The target is head decoration protein D of bacteriophage lambda, which stabilizes the phage's capsid.

Target sequence: MSTPTYTSEQIIDLLFTNSTKYVSAHTGDPGATGANEVAAGVDANYARKATSLVKSLSGTIYRARNSADVVFNAAAAGSSYSVTHLGIWDAASGGNFLAALPLPAALPVVAGAINAFALNDIVIRGD

The site combines a helix near the target's N terminus with neighbouring strands and loops, offering hydrophobic side chains and exposed backbone. The binder is a 63-residue minibinder with two helices joined by a loop.

Starting binder: NKLKEALELIAELLKTFDRMFKRMNEEDSGGMKFPEKNLRKILLKEAKKIYKKGVKETKEEAQ

Structure prediction before any mutation:
């Protein structure tokens, strides 16, 4: 074994910062499985958006955050829905659900809307 | 011997994960929720990749 993989930093790397992640929009609580993601029947332009999470250390606390705002596609004609949560996945479609991120208030989305998000920090306490 | 050491290191990683993410989901998560069981499975899968690479390298060196 060449390098340790057992620090809190290695955990955040293995789960969040070692590859591209994908941000989803949800019209209800995603739960543990990423439920309530916006469907093509609701918004035909909807797609998860790629992001790179970068880590930083402050004292003993690691944080991961998006390196740039996540900007969703303009909502398709006929769209009318409210986003209550964002989600993080390891794939553009399918994949594994990694985190549910509640919005402070539901965000109404109407046709043509372009919404940008800065993700909250994923806080990992190193000990 | 190498297998035993790898399993012990993976077990320590999982113990650390459980402590960290249980605390994060209960307290200072910024409102985020993490599906601990899903993440634990992913972490174990990734850690096993490192272990399998280490075992393969050990066999090749012994040959």
């Amino acid at each position: 074994m060449s390098t340790p993989t057992y620090t809190s930093e290695q955990i955040i790397d293995l789960l969040f910062t070692n590859s591209t992640k994908y941000v989803s929009a949800h019209t209800g609580d995603p739960g543990a499985t990423g439920a309530n993601e916006v469907a093509a029947g609701v918004d035909a332009n909807y797609a998860r958006k790629a992001t790179s999470l970068v880590k930083s250390l402050s004292g003993t606390i690691y944080r991961a955050r998006n390196s740039a705002d996540v900007v969703f596609n303009a909502a398709a004609a006929g769209s009318s829905y409210s986003v209550t949560h964002l989600g993080i996945w390891d794939a553009a479609s399918g994949g594994n659900f990694l985190a549910a991120l509640p919005l402070p208030a539901a965000l109404p989305v109407v046709a043509g809307a372009i919404n940008a998000f800065a993700l909250n920090d994923i806080v990992i306490r190193g000990d | 011997n190498k297998l035993k050491e790898a399993l012990e290191l993976i077990a320590e990683l999982l113990k650390t994960f459980d402590r960290m993410f249980k605390r994060m989901n209960e307290e200072d998560s910024g409102g985020m929720k993490f599906p601990e069981k899903n993440l634990r499975k992913i972490l174990l899968k990734e850690a096993k990749k490192i272990y399998k690479k280490g075992v393969k390298e050990t066999k090749e060196e012994a040959q």

All structures and binding outcomes here come from computation, and none has been measured. Each variant is made from and compared with the baseline, the best design up to that point.

## Variant 1

Say we put L to V at position 39 and E to G at position 46 into the binder. Gain, loss, or no real change in binding?

Prediction: A large loss. In the baseline's second helix, L39 rests against target L15 and L98, and E46 against target L14. The variant cannot be placed reliably on the target. Both mutations shorten a contacting side chain and are less favorable to a helix, so either could be responsible.

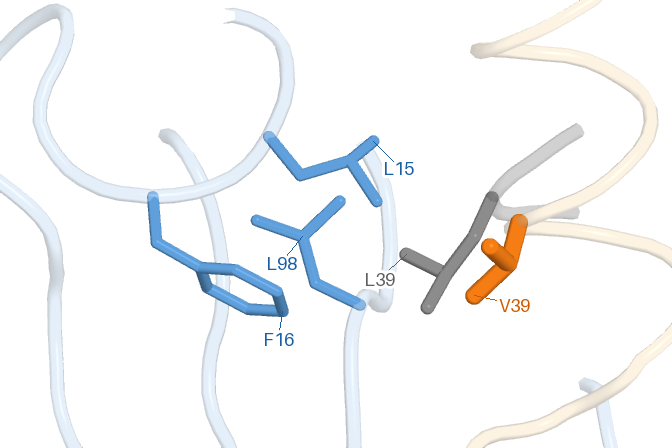
L to V at binder position 39 near target L15, F16 and L98, with the old side chain gray, the new one orange and target residues blue. In every panel, a dashed line is a polar contact in that particular model; only those that persist from model to model count as bonds in the text.

## Variant 2

Would M to Q at position 20 and E to D at position 46 be a step backward for this binder?

Prediction: Yes, binding worsens sharply. Binder M20, in the first helix, normally meets target S8 and I124, but no dependable complex emerges here. Glutamine may be too polar for that spot, and aspartate may be too short to reach target L14.

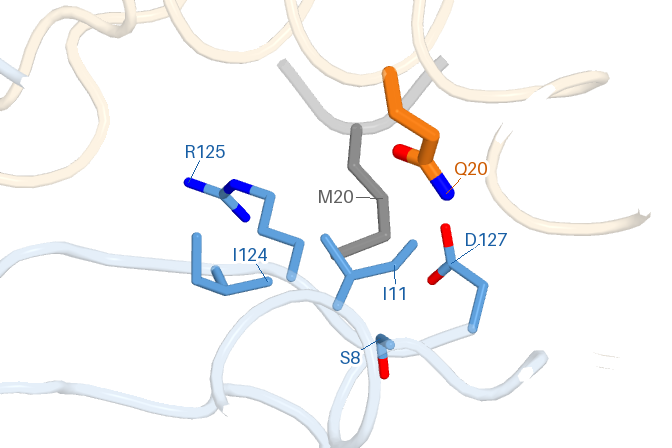
M to Q at binder position 20, overlaid on the baseline pose near target S8, I11 and I124.

## Variant 3

Give me a call on D to G at position 28 and M to W at position 32: keep, cut, or indifferent?

Prediction: Keep; binding improves. In the binder's loop, M32 lay against target L101, N120, D121 and I122. W32 spreads across target I88, A99, A100, L101, L119 and I122 and hydrogen-bonds to the backbone of N120. A broad ring with a hydrogen-bond donor seems well suited to this hydrophobic patch. Position 28 has no steady contact before or after, though glycine may help the loop settle, so the credit cannot be divided.

Elsewhere, binder E27 gains a salt bridge to target R125, and binder S29 a hydrogen bond to the backbone of target V123. Binder F21 and R23 lose their links to target F16 and D127, respectively. Both mutations enter the baseline.

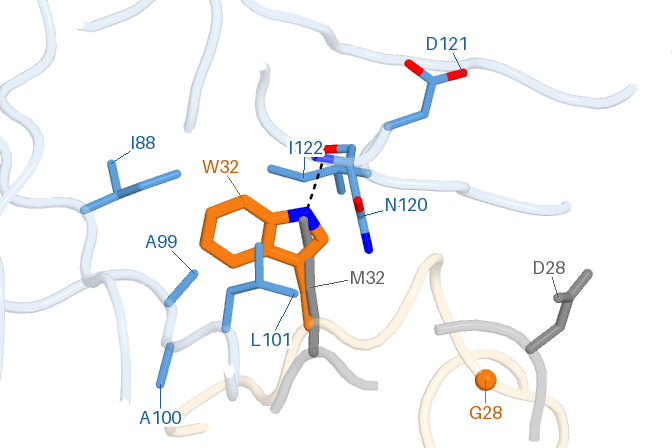
M to W at binder position 32 and D to G at position 28, with target I88, A99, L101, N120 and I122.

## Variant 4

Which direction does affinity move with T to G at position 16 and S to L at position 29?

Prediction: Downward. Binder T16 sits against target T7 and I11, which glycine only grazes. In the loop, L29 leans on target R125 but gives up serine's hydrogen bond to target V123, and the salt bridge from binder E27 disappears. New polar contacts elsewhere apparently do not compensate.

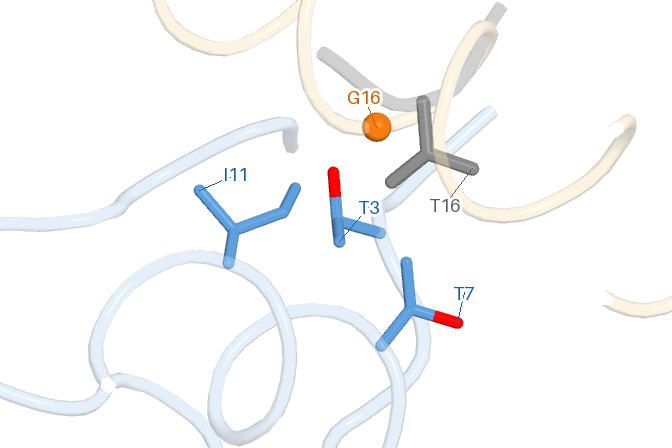
T to G at binder position 16, with target T3, T7 and I11.

## Variant 5

How is binding affected by P to M at position 35 and I to N at position 42?

Prediction: Very negatively. The baseline's loop residue P35 nestles against target A32, F97 and L98, while its I42 meets target L15 and N96. The variant's placement is uncertain. Losing proline may loosen the loop, and asparagine is probably a poor partner for leucine.

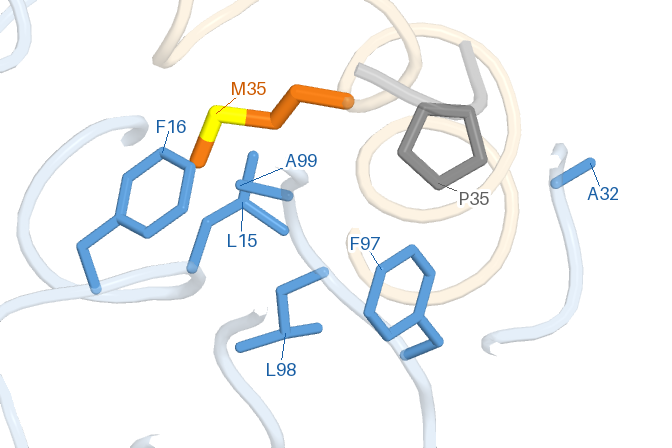
P to M at binder position 35, overlaid on the baseline pose near target A32, F97 and L98.

## Variant 6

Say we introduce K to P at position 15 and P to A at position 35. Gain, loss, or no real change?

Prediction: A large loss. No trustworthy arrangement of the two proteins is found. Binder K15 has no steady target contact, but proline there could disrupt the first helix. Alanine at 35 also removes the ring that fitted against target A32, F97 and L98.

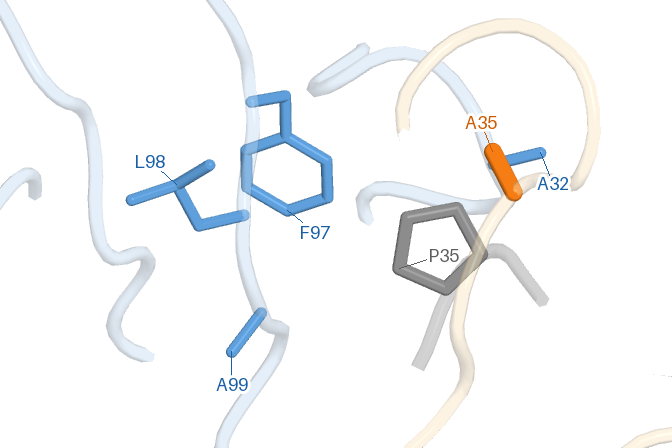
P to A at binder position 35, with target A32, F97, L98 and A99.

## Variant 7

Would F to D at position 17 and L to F at position 39 be a step backward?

Prediction: Yes, a long one. In the baseline, F17 covers target I11 and L15, and L39 touches target L98. The variant's contacts cannot be read with confidence. Aspartate would bring a charge onto a hydrophobic surface, while phenylalanine may crowd the space leucine filled.

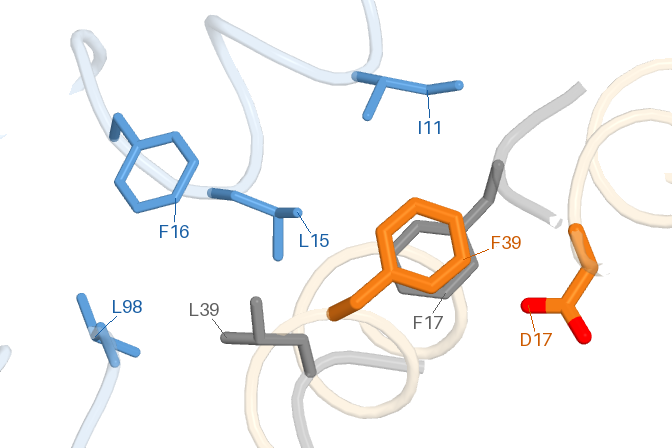
F to D at binder position 17 and L to F at position 39, overlaid on the baseline pose near target I11, L15, F16 and L98.

## Variant 8

What is the call on G to N at position 30 and I to V at position 50: keep, cut, or indifferent?

Prediction: Indifferent; binding is flat. Binder N30 retains glycine's backbone hydrogen bond to target N120, adds one to target D121 and rests against N120 and V123. In the second helix, V50 only brushes target L14, where isoleucine made fuller contact. The effects may cancel, or both may be small. The baseline stays.

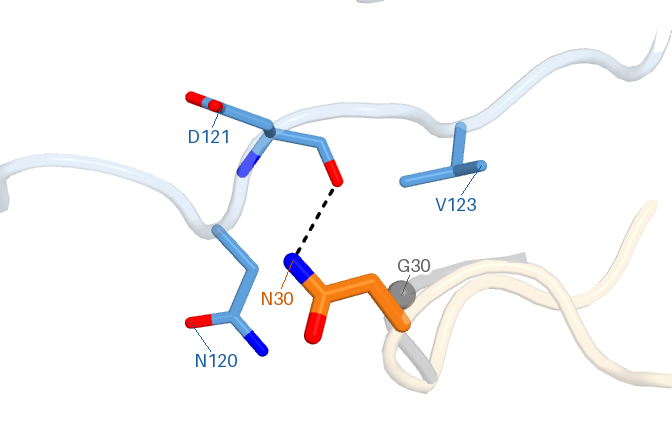
G to N at binder position 30, with target N120, D121 and V123.

## Variant 9

Which way does affinity move with F to R at position 17 and S to T at position 29?

Prediction: Steeply downward. The binder finds no convincing position. Threonine keeps a hydroxyl like the one S29 offers to target V123, so suspicion falls more on arginine, which would again put a charge against target I11 and L15.

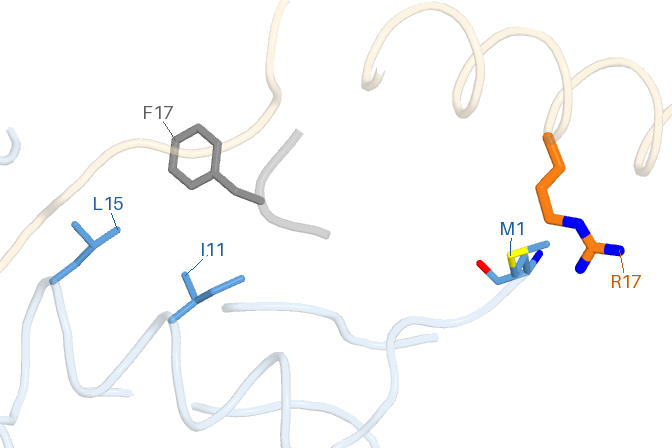
F to R at binder position 17, overlaid on the baseline pose near target M1, I11 and L15.

## Variant 10

How is binding affected by M to V at position 20 and R to Y at position 23?

Prediction: Negatively, by a wide margin. Binder M20 reaches target S8 and I11, and binder R23 lies along target R125 despite their like charges. Tyrosine would remove that repulsion, yet the modelled complex is unreliable. Its ring may fit poorly, or the short, branched valine may fail to replace methionine.

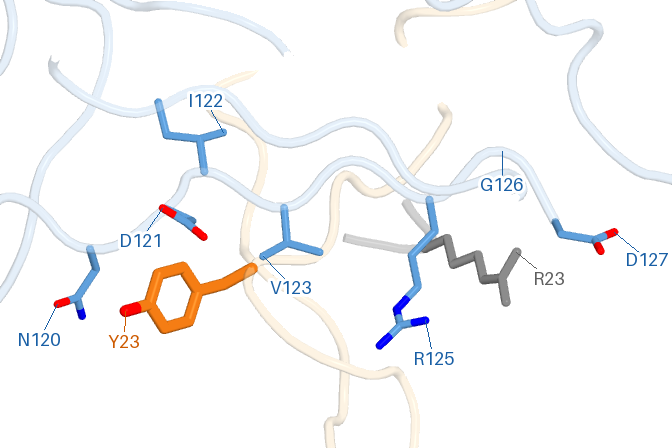
R to Y at binder position 23, overlaid on the baseline pose near target V123, R125 and D127.

## Variant 11

Suppose we make T to E at position 16 and P to D at position 35. Gain, loss, or no real change?

Prediction: A large loss. Binder T16 faces target T7 and I11, and binder P35 faces target A32, F97 and L98. Both mutations bring negative charge to largely nonpolar surroundings, which may be why no clear binding mode remains.

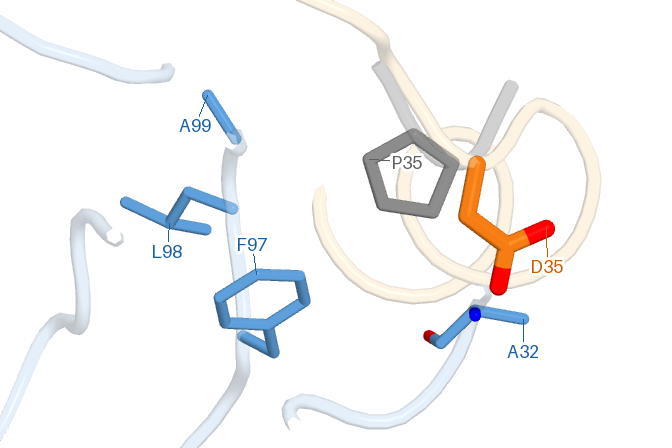
P to D at binder position 35, with target A32, F97, L98 and A99.

## Variant 12

Would E to D at position 12 and F to G at position 34 be a step backward?

Prediction: No, more like standing still. Binder F34 lay against target F16, A99 and I122, whereas glycine just skims target G31 and A32. Binder E12 hardly reached target T7, while D12 hydrogen-bonds to the backbone of target S2.

The binder shifts, its first helix gaining contacts with target T7, S8 and I12 and losing others with L15, I124 and R125. That rearrangement may offset the missing ring, but the contacts do not settle it. Neither mutation is kept.

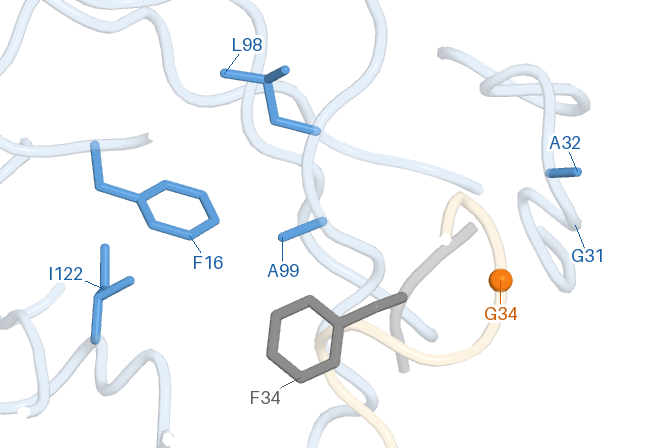
F to G at binder position 34, with target F16, G31, A32, A99 and I122.

## Variant 13

Give me a call on T to H at position 16 and P to S at position 35: keep, cut, or indifferent?

Prediction: Cut; binding worsens greatly. With no credible complex to inspect, the cause is unclear. Histidine may be too bulky beside target T7 and I11, and serine offers neither proline's rigidity nor its nonpolar surface for target F97 and L98.

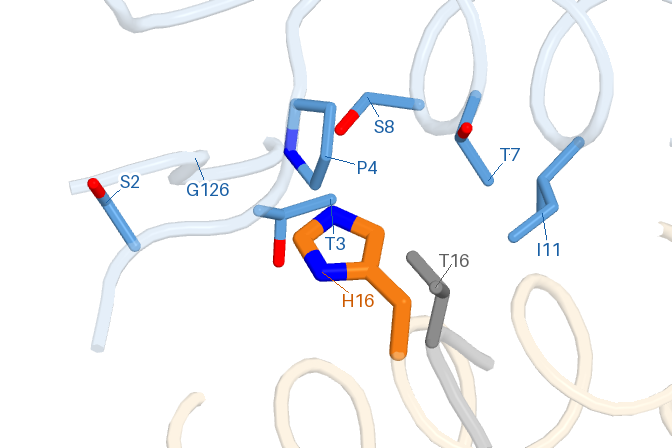
T to H at binder position 16, overlaid on the baseline pose near target T7, S8 and I11.

## Variant 14

Which direction does affinity move with K to V at position 15 and F to M at position 21?

Prediction: Upward. Neither new residue steadily touches the target, although binder F21 did meet target L15. The benefit therefore looks indirect, perhaps through how the helices settle, and cannot be assigned to either mutation.

Binder M20 now reaches target I12, binder R23 regains its salt bridge to target D127, and binder N38 hydrogen-bonds to the backbone of target F97. Binder L43 leaves target I11 and L14. Both mutations join the baseline.

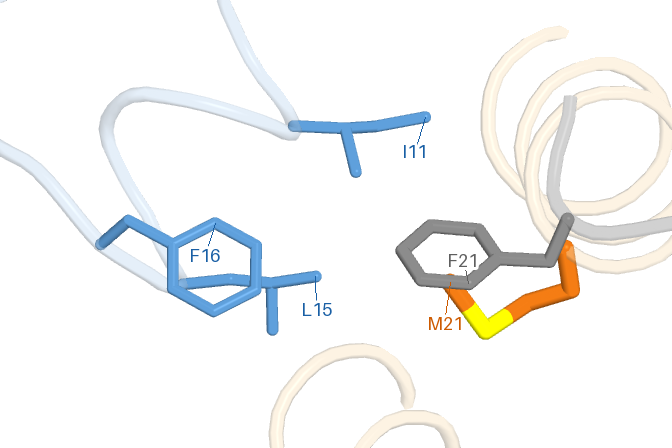
F to M at binder position 21, with target I11, L15 and F16.

## Variant 15

How is binding affected by T to E at position 16 and P to A at position 35?

Prediction: Very negatively. Binder T16 touched target T7, S8 and I11, and glutamate keeps only T7. Binder A35 stays against target F97 and L98, adding a backbone hydrogen bond with L98, but loses target A32. Binder M20 also parts from target I12. The fit appears to loosen at both helix and loop.

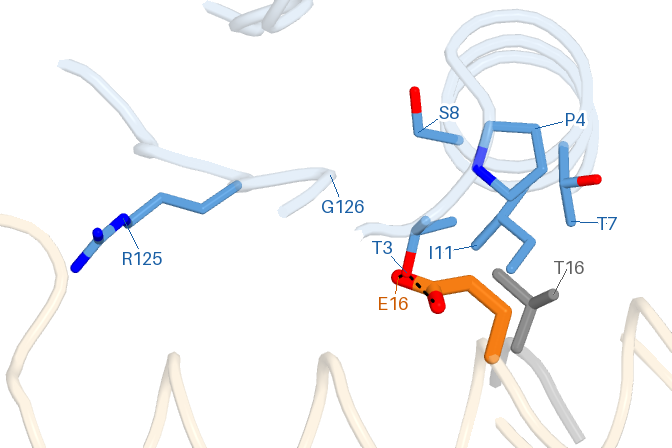
T to E at binder position 16, with target T7, S8 and I11.

## Variant 16

Say we introduce E to L at position 12 and K to Q at position 41. Gain, loss, or no real change?

Prediction: No real change. In this baseline E12 hydrogen-bonds to target T7, which leucine merely brushes. Glutamine at 41 drops lysine's faint contact with target N96. Both interactions seem dispensable, and the baseline is unchanged.

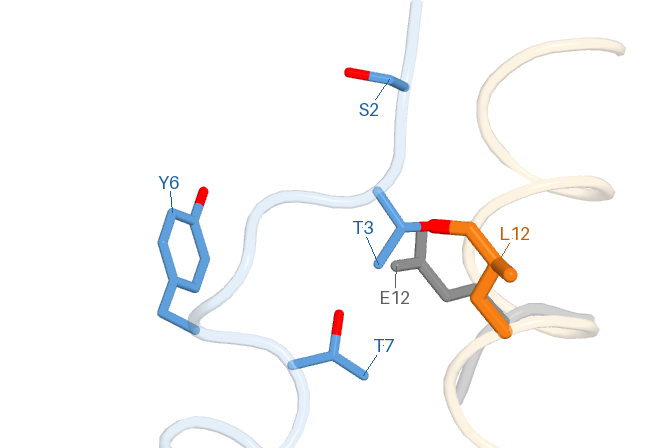
E to L at binder position 12, with target S2, T3, Y6 and T7.

## Variant 17

Would T to M at position 16 and P to I at position 35 set this binder back?

Prediction: Yes, binding worsens severely. Both replacements are hydrophobic, yet the binder has no well-defined place on the target. Shape may matter, with compact threonine fitting against target T7, S8 and I11, and proline's ring against target A32, F97 and L98.

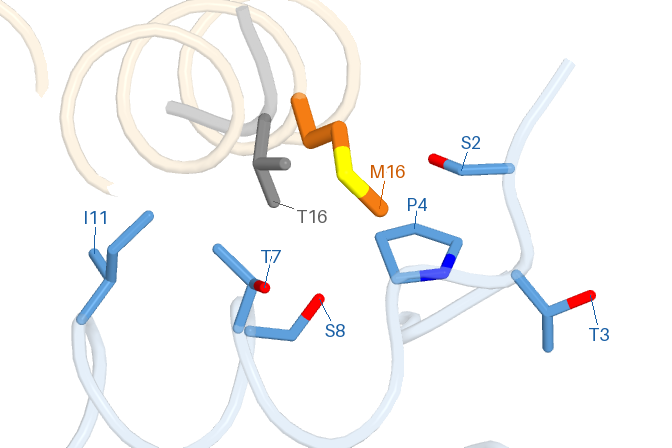
T to M at binder position 16, overlaid on the baseline pose near target T7, S8 and I11.

## Variant 18

What is the call on T to Y at position 16 and L to F at position 39: keep, cut, or indifferent?

Prediction: Cut; binding is far weaker. Aromatic rings replace binder T16, beside target T7, S8 and I11, and binder L39, beside target L15 and L98. Crowding at either spot is plausible, though the structure is too uncertain to show it.

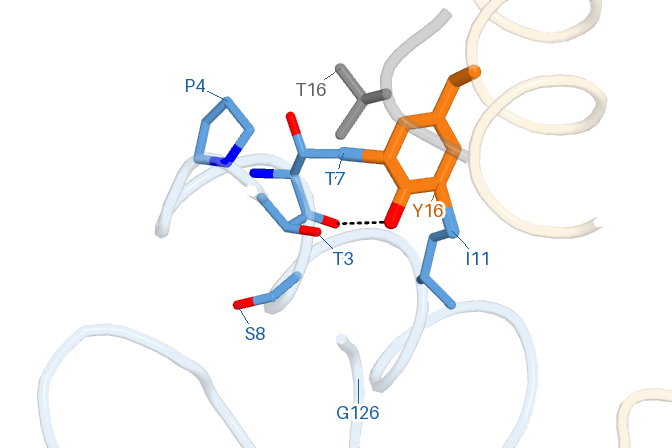
T to Y at binder position 16, with target T7, S8 and I11.

## Variant 19

Which way does affinity move with S to E at position 29 and P to N at position 35?

Prediction: Downward. Binder E29 touches target V123 without serine's hydrogen bond. Binder N35 forms hydrogen bonds to the backbone of target A32 and L98, but loses proline's packing against A32 and F97. Binder G28 also loses its backbone bond to target R125. The new contacts apparently fall short of the old ones, and the baseline stands.

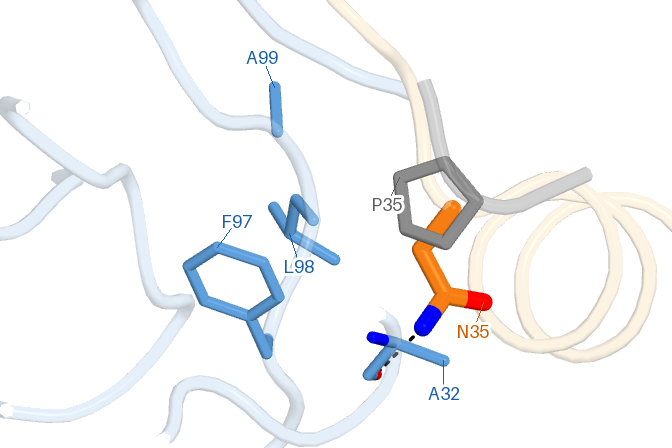
P to N at binder position 35, with target A32, F97, L98 and A99.

## The best design

Variant 14 is best overall, with predicted binding far better than the start's. It carries K to V at position 15, F to M at position 21, D to G at position 28 and M to W at position 32.

Final binder: NKLKEALELIAELLVTFDRMMKRMNEEGSGGWKFPEKNLRKILLKEAKKIYKKGVKETKEEAQ

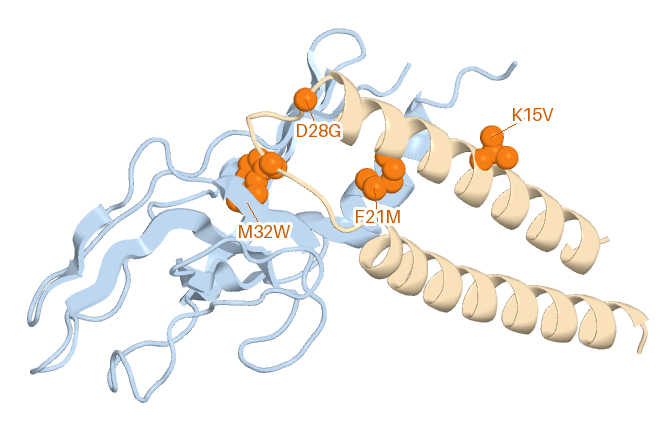
The whole final complex, with the target pale blue, the binder pale orange and side chains that differ from the start as orange spheres.

## What does this target want from a binder?

Mutations always came in pairs, so preferences at single positions are inferences. Along the target's helix, the predictions favor a hydrophobic binder face built from F17, M20, L39 and I42, with a compact threonine at 16. Against the target's strands, they favor a large aromatic residue at binder position 32, accompanied by glycine at 28, and proline at 35. Binder S29, K33 and N38 hydrogen-bond to exposed target backbone, while binder E27 and R23 pair with the opposite charges of target R125 and D127.

Valine at binder position 15 and methionine at 21 are favored together, without steady contacts of their own. Positions 12, 30, 41 and 50 tolerate the changes tried, as does 34 with a shift in pose. The predictions argue against charge at 17, shorter or polar residues at 20 and 42, a change of size at 39, and proline within the first helix. Most consistently, they favor leaving binder T16 and P35 alone, since every variant that replaces either is predicted to bind less well.